# Fitting a minibinder to a charged and greasy patch on an acyl-CoA thioester hydrolase

This site on an acyl-CoA thioester hydrolase posed a mixed chemical problem. Exposed hydrophobic side chains lay among lysines and arginines, on a surface made partly of strands and partly of loops. A binder had to cover the nonpolar parts without burying a charge that lacked a partner.

Target sequence: MKNIDSSFRVRYAETDQMGVVHHANYPVYLESARITWLDNLGISYKKLEQDGVMLPVYDLQLTYVKPAFFDDIITVKVSLREAPGVKIIFDYKLYNQHDELLTKAATTLIFVDAKTRKPIRCPKPIFDIIMG

Starting minibinder, 90 residues: GEIEFVMDKDGNLYPASKEQLERALKALEEYQKEENFTPEELKEILEHYGIEVTEDGEIVVSAPGRGPELLQILFEDYEEKEKKRKKKKR

Co-folded model of the target and the binder:
């Protein structure tokens, strides 16, 4: 499975008075990393939406191991759990600049036709790119 | 038309009438055929939405979940297609 990393610096707005990243920010970090993962494969979210395919998140699981702080550099390691079908499952591991594990996560997304709002199987062109 | 649900003591939802159940089952069958889903693929989708079709042909929806919304979408789509088929035959 493909492993594509992305990194970012924690901003002050994401932290509480003690400089600790508020737990509600992590879904945004996961989304950015997932979008980057797909972009590196040539699959932009914008292109998906133009082609009438939505990819809503159905399940999100987070396990917080260590806090992240203001000005940390977080690396998000994204991997695909299995071949996509009617769903696509991403696993995430977040590390700080000292290579300490901060957070584990998983998201399950469902392929949906944007016009009919019905779930569909992963479109063949997308499947081929992901698995190629 | 809308699908109405009744809730049992455990919080599970069922179509409110035998007619609604039968129409919902046909809508699911049509959905499977149109998308060319294997039985396993359809079951996986339904499980994500908290929908179970029992061996006895009942539809059970876990609460909470998006199951009633999906069934309503499929039911409306099926009804529109049935109206067009009836118009075509006349």
């Amino acid at each position: 499975m493909k492993n594509i990393d992305s990194s970012f610096r924690v901003r002050y707005a994401e932290t509480d008075q003690m400089g600790v990243v508020h737990h509600a920010n992590y879904p945004v970090y996961l989304e950015s990393a997932r979008i980057t993962w797909l972009d590196n494969l040539g699959i932009s979210y914008k292109k998906l939406e133009q082609d009438g395919v939505m990819l809503p998140v159905y399940d999100l699981q987070l396990t917080y191991v260590k806090p992240a702080f203001f000005d940390d550099i977080i690396t998000v390691k994204v991997s695909l759990r299995e071949a996509p079908g009617v769903k696509i499952i991403f696993d995430y591991k977040l590390y700080n600049q000292h290579d300490e594990l901060l957070t584990k996560a998983a998201t399950t997304l469902i392929f949906v036709d944007a016009k009919t709002r019905k779930p569909i199987r992963c479109p063949k062109p997308i499947f081929d790119i992901i698995m190629g | 038309g809308e699908i109405e649900f009744v809730m049992d003591k455990d919080g599970n939802l069922y179509p409110a009438s035998k007619e609604q159940l039968e129409r919902a089952l046909k809508a699911l069958e049509e959905y499977q055929k149109e998308e060319n889903f294997t039985p396993e693929e359809l079951k996986e989708i339904l499980e994500h939405y908290g929908i179970e079709v029992t061996e006895d042909g009942e539809i059970v929806v876990s609460a909470p979940g998006r199951g009633p919304e999906l069934l309503q979408i499929l039911f409306e789509d099926y009804e529109e297609k049935e109206k067009k088929r009836k118009k075509k035959k006349r």

The structures and binding effects described here, however reasonable they look, were all computed and never measured. Each mutant carried one substitution and was compared with the parent, meaning the best design up to that point.

## Helices 2 and 3 against the basic residues

With E to K at position 41, binding was predicted to be far poorer. In helix 2 of the parent, E41 lay against the target's V86 and formed a salt bridge with its R121. Lysine would have put a positive charge beside that arginine, which may be why the mutant had no reliable docking arrangement.

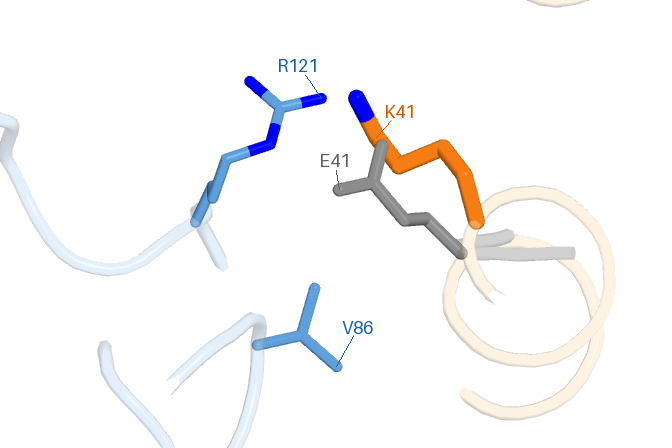
E to K at position 41, overlaid on the parent's pose near V86 and R121, with the old side chain gray, the new one orange and target residues blue. Each close-up shows one of several predicted models, with close polar atoms joined by dashes; the discussion ignores those that don't recur across predictions.

The binder bearing D to E at position 77 was expected to engage the target about as tightly as the parent. This helix 3 residue kept its salt bridge with the target's K118, and the longer side chain also packed against that lysine. Meanwhile, the binder's L70 lost contact with the target's P119, so gain and loss may have cancelled. D77 was kept.

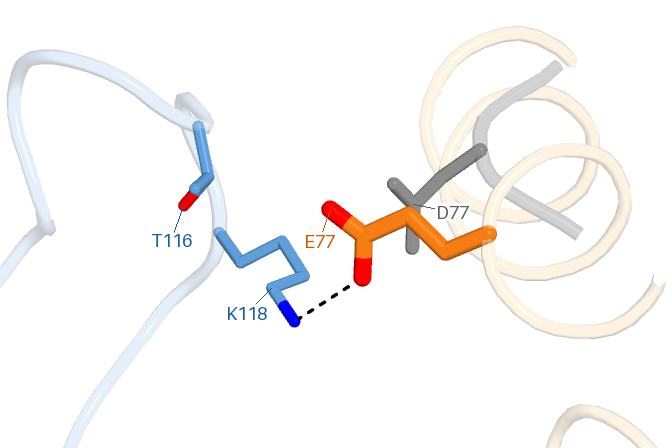
D to E at position 77, with the target's T116 and K118.

With I to D at position 73 included, the binder was predicted to underperform the parent. I73, also in helix 3, had rested against the target's R117, and the mutant could not be placed with confidence. An acid beside an arginine sounds attractive, but arginine also has a hydrocarbon stem, and covering it probably mattered more here.

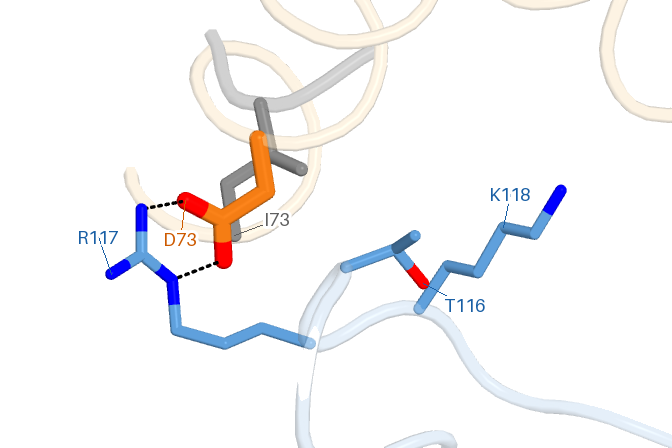
I to D at position 73, with the target's T116, R117 and K118.

Computed binding by the mutant with E to S at position 41 trailed far behind the parent's. No dependable pose emerged. Serine brought no opposing charge, so simply losing glutamate's contacts with the target's V86 and R121 appeared to be costly enough.

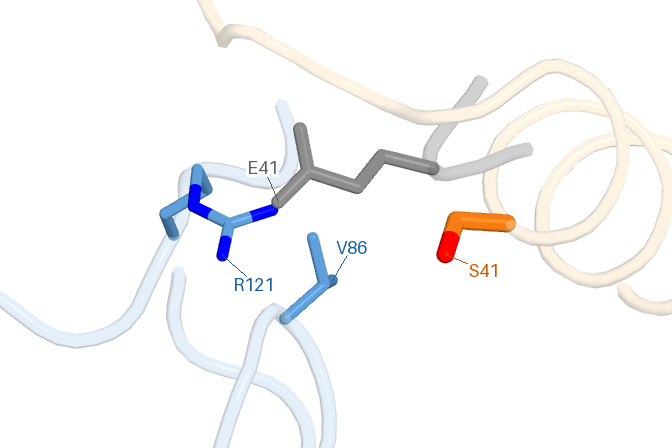
E to S at position 41, with the target's V86 and R121.

Changing E to Q at position 44 reduced the predicted affinity. In helix 2, E44 had packed against the target's V86 and K87 and paired with the lysine's charge. Glutamine made no lasting contact with the target, and the binder's E41 also came off V86. Since the two side chains are nearly the same shape, the charge was probably what held this one in place.

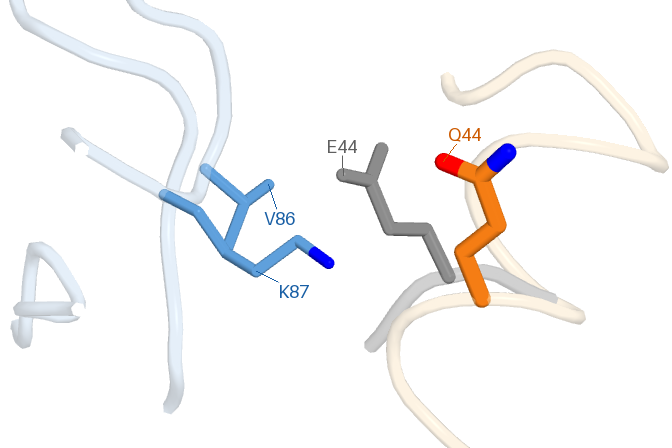
E to Q at position 44, with the target's V86 and K87.

When E to N at position 41 was made, the expected binding was much poorer. Asparagine can form hydrogen bonds, but it is neutral and shorter than glutamate. It evidently could not replace the salt bridge to the target's R121, and the complex was left without a convincing geometry.

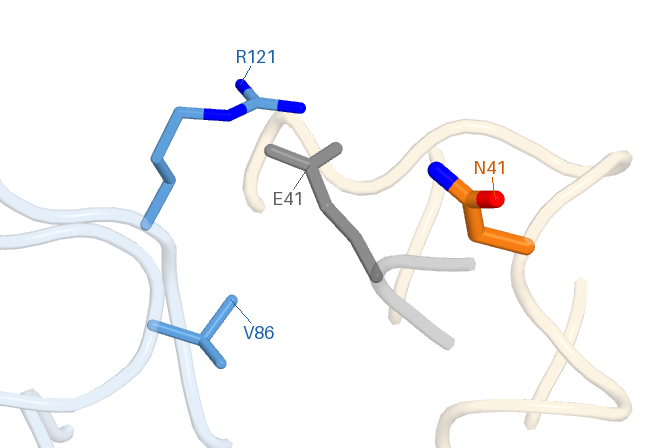
E to N at position 41, superimposed on the parent's pose beside the target's V86 and R121.

The binder with E to D at position 41 was modelled to hold the target far less tightly than the parent. Aspartate preserved the charge and removed just one methylene, yet the docking was again uncertain. The position seemed to need reach as well as charge, enough to lie along the target's V86 and still meet R121. The starting design remained the parent.

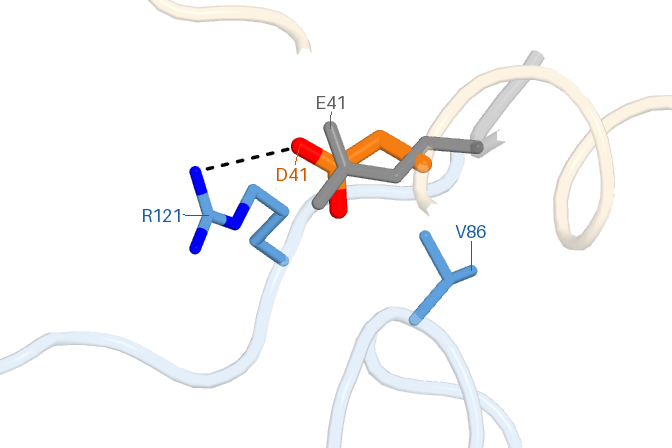
E to D at position 41, with the target's V86 and R121.

## The end of helix 1, the connecting loop and the strand-facing side of helix 2

Carrying E to Y at position 35, the binder was predicted to outbind the parent. The glutamate in helix 1 had only grazed the target's I120 and R121. Tyrosine packed against K118 and I120, and a backbone hydrogen bond formed with R121. The ring probably helped by covering nonpolar surface that glutamate had left unused. Although the binder's H48 lost its contact with the target's K87, this mutant became the new parent.

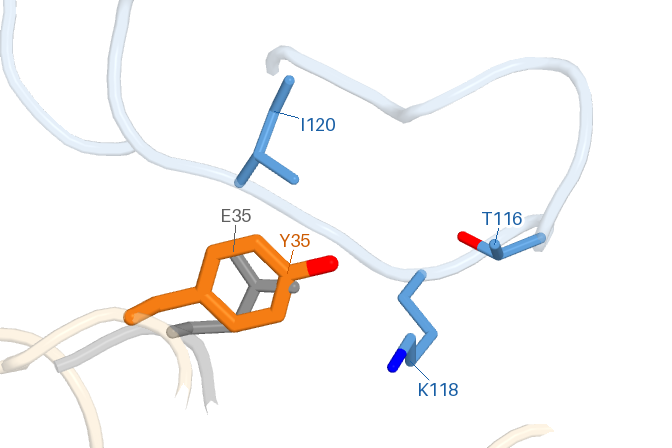
E to Y at position 35, with the target's T116, K118 and I120.

Predicted binding after F to V at position 37 fell far short of the parent's. From the loop between helices 1 and 2, F37 had reached the target's V86, I120 and R121. The valine mutant gave no trustworthy pose. Valine is hydrophobic too, but it is short and branches next to the backbone, so it may have left a gap or suited the loop poorly.

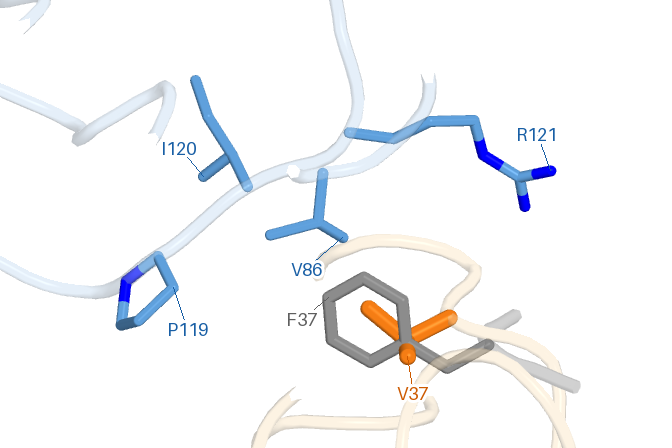
F to V at position 37, with the target's V86, P119, I120 and R121.

Substituting H to R at position 48 sharply lowered the computed affinity. The histidine in helix 2 had lain against the target's Y58. Arginine gave that up, touched T108 and formed a salt bridge with D59, but it also brought its positive charge close to the target's K87. That repulsion and the lost aromatic contact presumably outweighed the new ion pair.

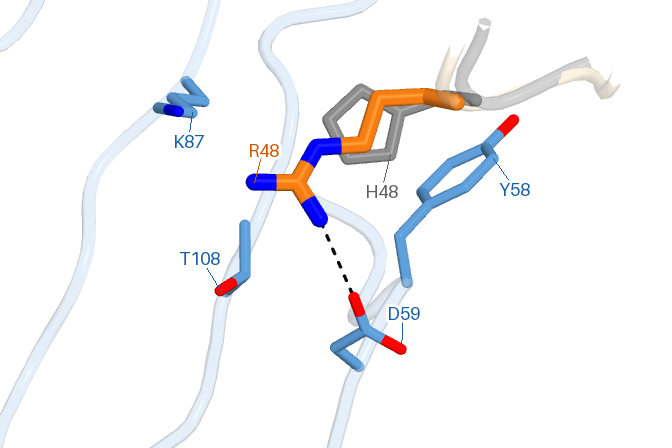
H to R at position 48, with the target's Y58, D59, K87 and T108.

With N to D at position 36, binding was likely to be comparable to the parent's, according to the prediction. This loop residue hydrogen-bonded to the target's R121 through its backbone, and aspartate did the same. A main-chain bond need not depend much on the side chain, and the added charge found no partner on the target. N36 stayed.

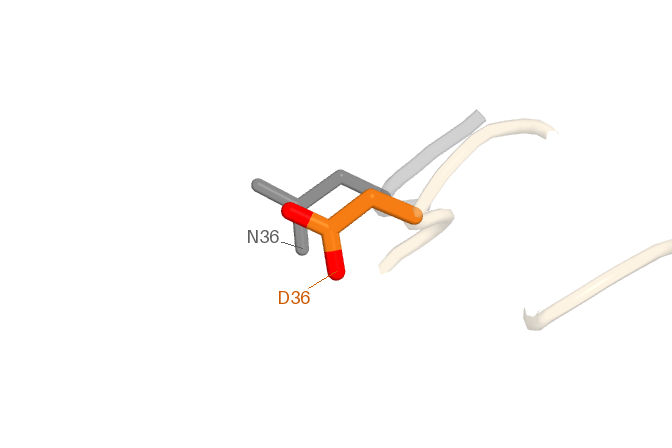
N to D at position 36, with no target residue near enough to be drawn.

The binder bearing Y to Q at position 49 was expected to engage the target about as well as the parent. In helix 2, Y49 had hydrogen-bonded to the target's Y58 and packed against Y58 and P119, whereas glutamine only brushed I110 and P119. Elsewhere, the binder's H48 regained the target's K87, and its Y35 lost the backbone bond to R121. These contacts did not really explain why losing the ring cost so little. Y49 was retained.

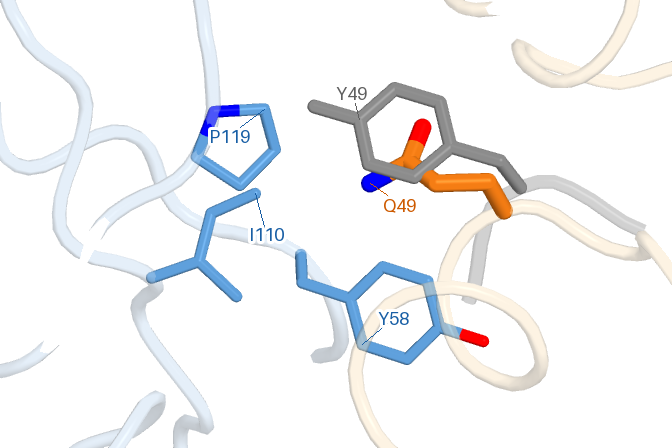
Y to Q at position 49, with the target's Y58, I110 and P119.

With H to I at position 48 in place, the binder was predicted to outperform the parent. Histidine had been packing only on the target's Y58, while isoleucine reached Y58, K87 and I110. Taken with the arginine result, this suggested that the strand surface preferred a compact nonpolar group, which could lie against K87 without repelling it. I48 was carried forward alongside Y35.

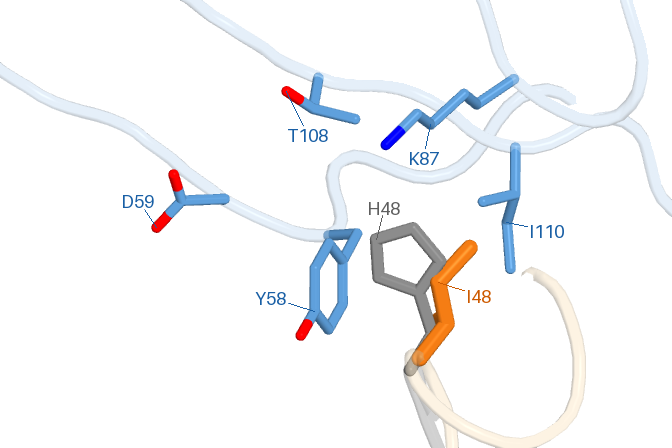
H to I at position 48, with the target's Y58, D59, K87, T108 and I110.

## Around the target's K118 to R121 loop

Modelled binding by the mutant with Y to V at position 31 lagged far behind the parent's. Y31, in helix 1, had packed against the target's K118 and hydrogen-bonded to the backbone of P119. Valine has neither the length nor the hydroxyl for that arrangement, which could explain why no well-defined complex was obtained.

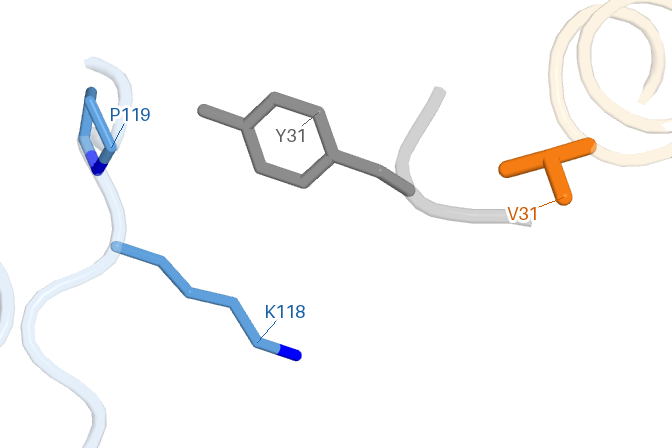
Y to V at position 31, placed on the parent's pose next to the target's K118 and P119.

Switching K to E at position 81 was strongly affinity-reducing in the prediction. In helix 3, K81 had sat near the like charge of the target's K118, so the reversal looked sensible on paper. However, glutamate made no stable target contact, and the binder shifted. Its G67 formed a main-chain hydrogen bond with the target's Y58, and its L70 packed on P56 and Y58.

At the same time, the binder's E34 lost its salt bridge to the target's K118, its Y35 left that lysine, and its E44 left V86. Those losses probably accounted for the drop, though the contacts did not reveal why the binder moved.

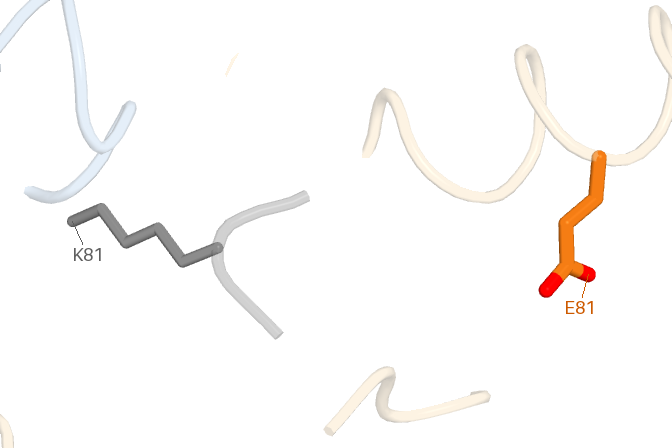
K to E at position 81, with the parent laid onto the mutant's pose and no target residue close enough to appear.

With Y to D at position 31, the predicted binding was much poorer, and the binder's placement was unreliable. Aspartate could in principle have paired with the target's K118. It seemed that a short acid could not make up for tyrosine's packing on that lysine and its hydrogen bond to the P119 backbone.

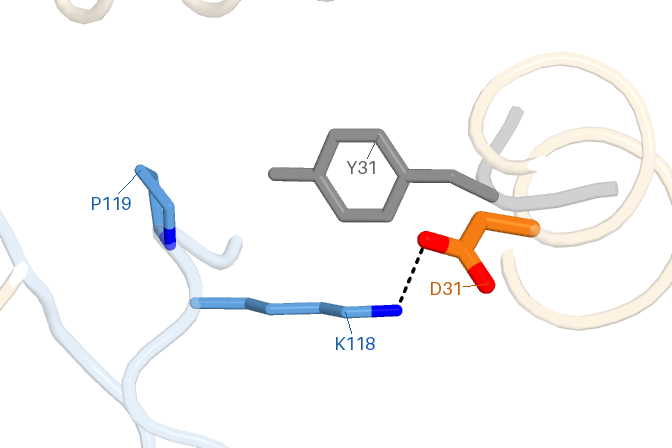
Y to D at position 31, with the target's K118 and P119.

The binder bearing Y to P at position 31 was expected to grip the target far more weakly than the parent. It too lacked a credible pose. Proline may have disturbed helix 1, but since valine and aspartate also fared badly, the simplest reading was that all three lacked tyrosine's ring and hydroxyl.

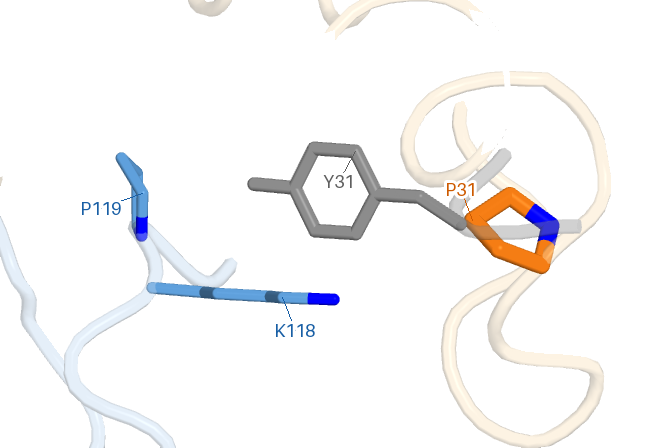
Y to P at position 31, with the target's K118 and P119.

With F to L at position 37 included, the binder was predicted to outbind the parent. In this parent, F37 packed only on the target's I120, and leucine did even less directly, just skimming R121. The gains appeared at the binder's Y35, which now packed on the target's D113 and hydrogen-bonded to D113 and T116.

Leucine may have let the neighbouring tyrosine settle better. Being longer than valine and branched farther from the backbone, it may also have kept the loop in shape where valine could not, although the two were tested in different parents. L37 was carried forward.

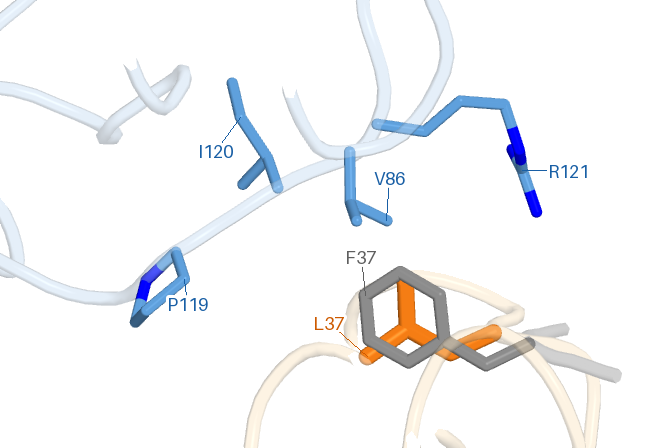
F to L at position 37, with the target's V86, P119, I120 and R121.

Tested again in this parent, E to K at position 41 gave computed binding that trailed by a wide margin. E41 had been packing on the target's V86 and R121 while keeping its salt bridge to the arginine. Lysine once more left the docking unresolved, so the gains elsewhere had apparently not made this glutamate dispensable. E41 stayed.

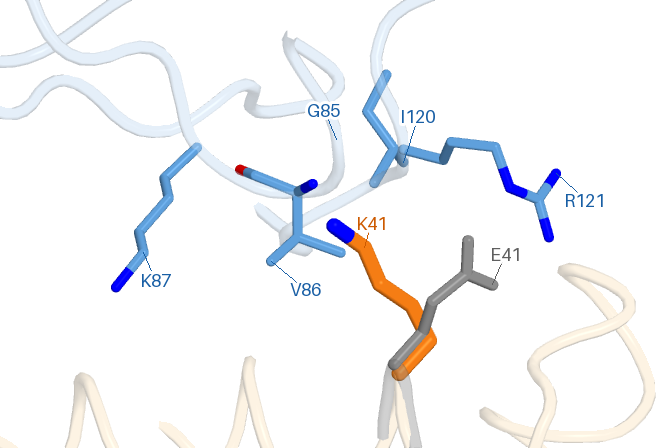
E to K at position 41, overlaid on the parent's pose with the target's G85, V86, K87, I120 and R121.

## The interface as a whole

The best design combined E to Y at position 35, H to I at position 48 and F to L at position 37. It had a confidently modelled interface and was predicted to bind far better than the starting design.

Its sequence: GEIEFVMDKDGNLYPASKEQLERALKALEEYQKEYNLTPEELKEILEIYGIEVTEDGEIVVSAPGRGPELLQILFEDYEEKEKKRKKKKR

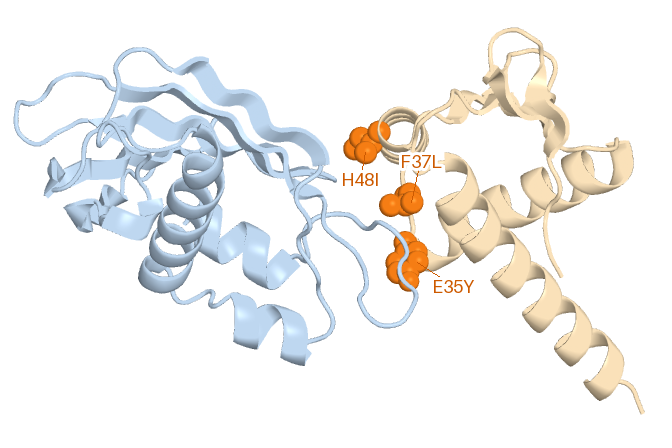
The whole final complex, with the target pale blue, the binder pale orange and the side chains that differ from the start as orange spheres.

The predictions favored a binder that met the target's basic residues with well-placed acids. Binder position 41 needed glutamate's charge and length to reach R121, and position 44 did better with glutamate than glutamine against K87. The target's K118 paired with the binder's E34 and with either acid at position 77.

They also favored covering the nonpolar surface around those charges. That meant tyrosine at binder position 31 for the target's K118 and P119, and tyrosine at 35 for K118 and I120, with hydrogen bonds to D113 and T116. Isoleucine suited position 48 against Y58, K87 and I110, and position 73 against R117. Leucine was preferred at 37, apparently for an indirect effect, while 36 and 49 tolerated the substitutions tried. The binder's I45, L70 and L74 added packing but were never varied.

The changes to avoid, on these predictions, were a positive charge at binder position 41 or 48, a shorter side chain at 41, a small residue at 31 and valine at 37. Adding an acid merely because a target lysine or arginine was nearby was also disfavored, as positions 31, 73 and 81 showed.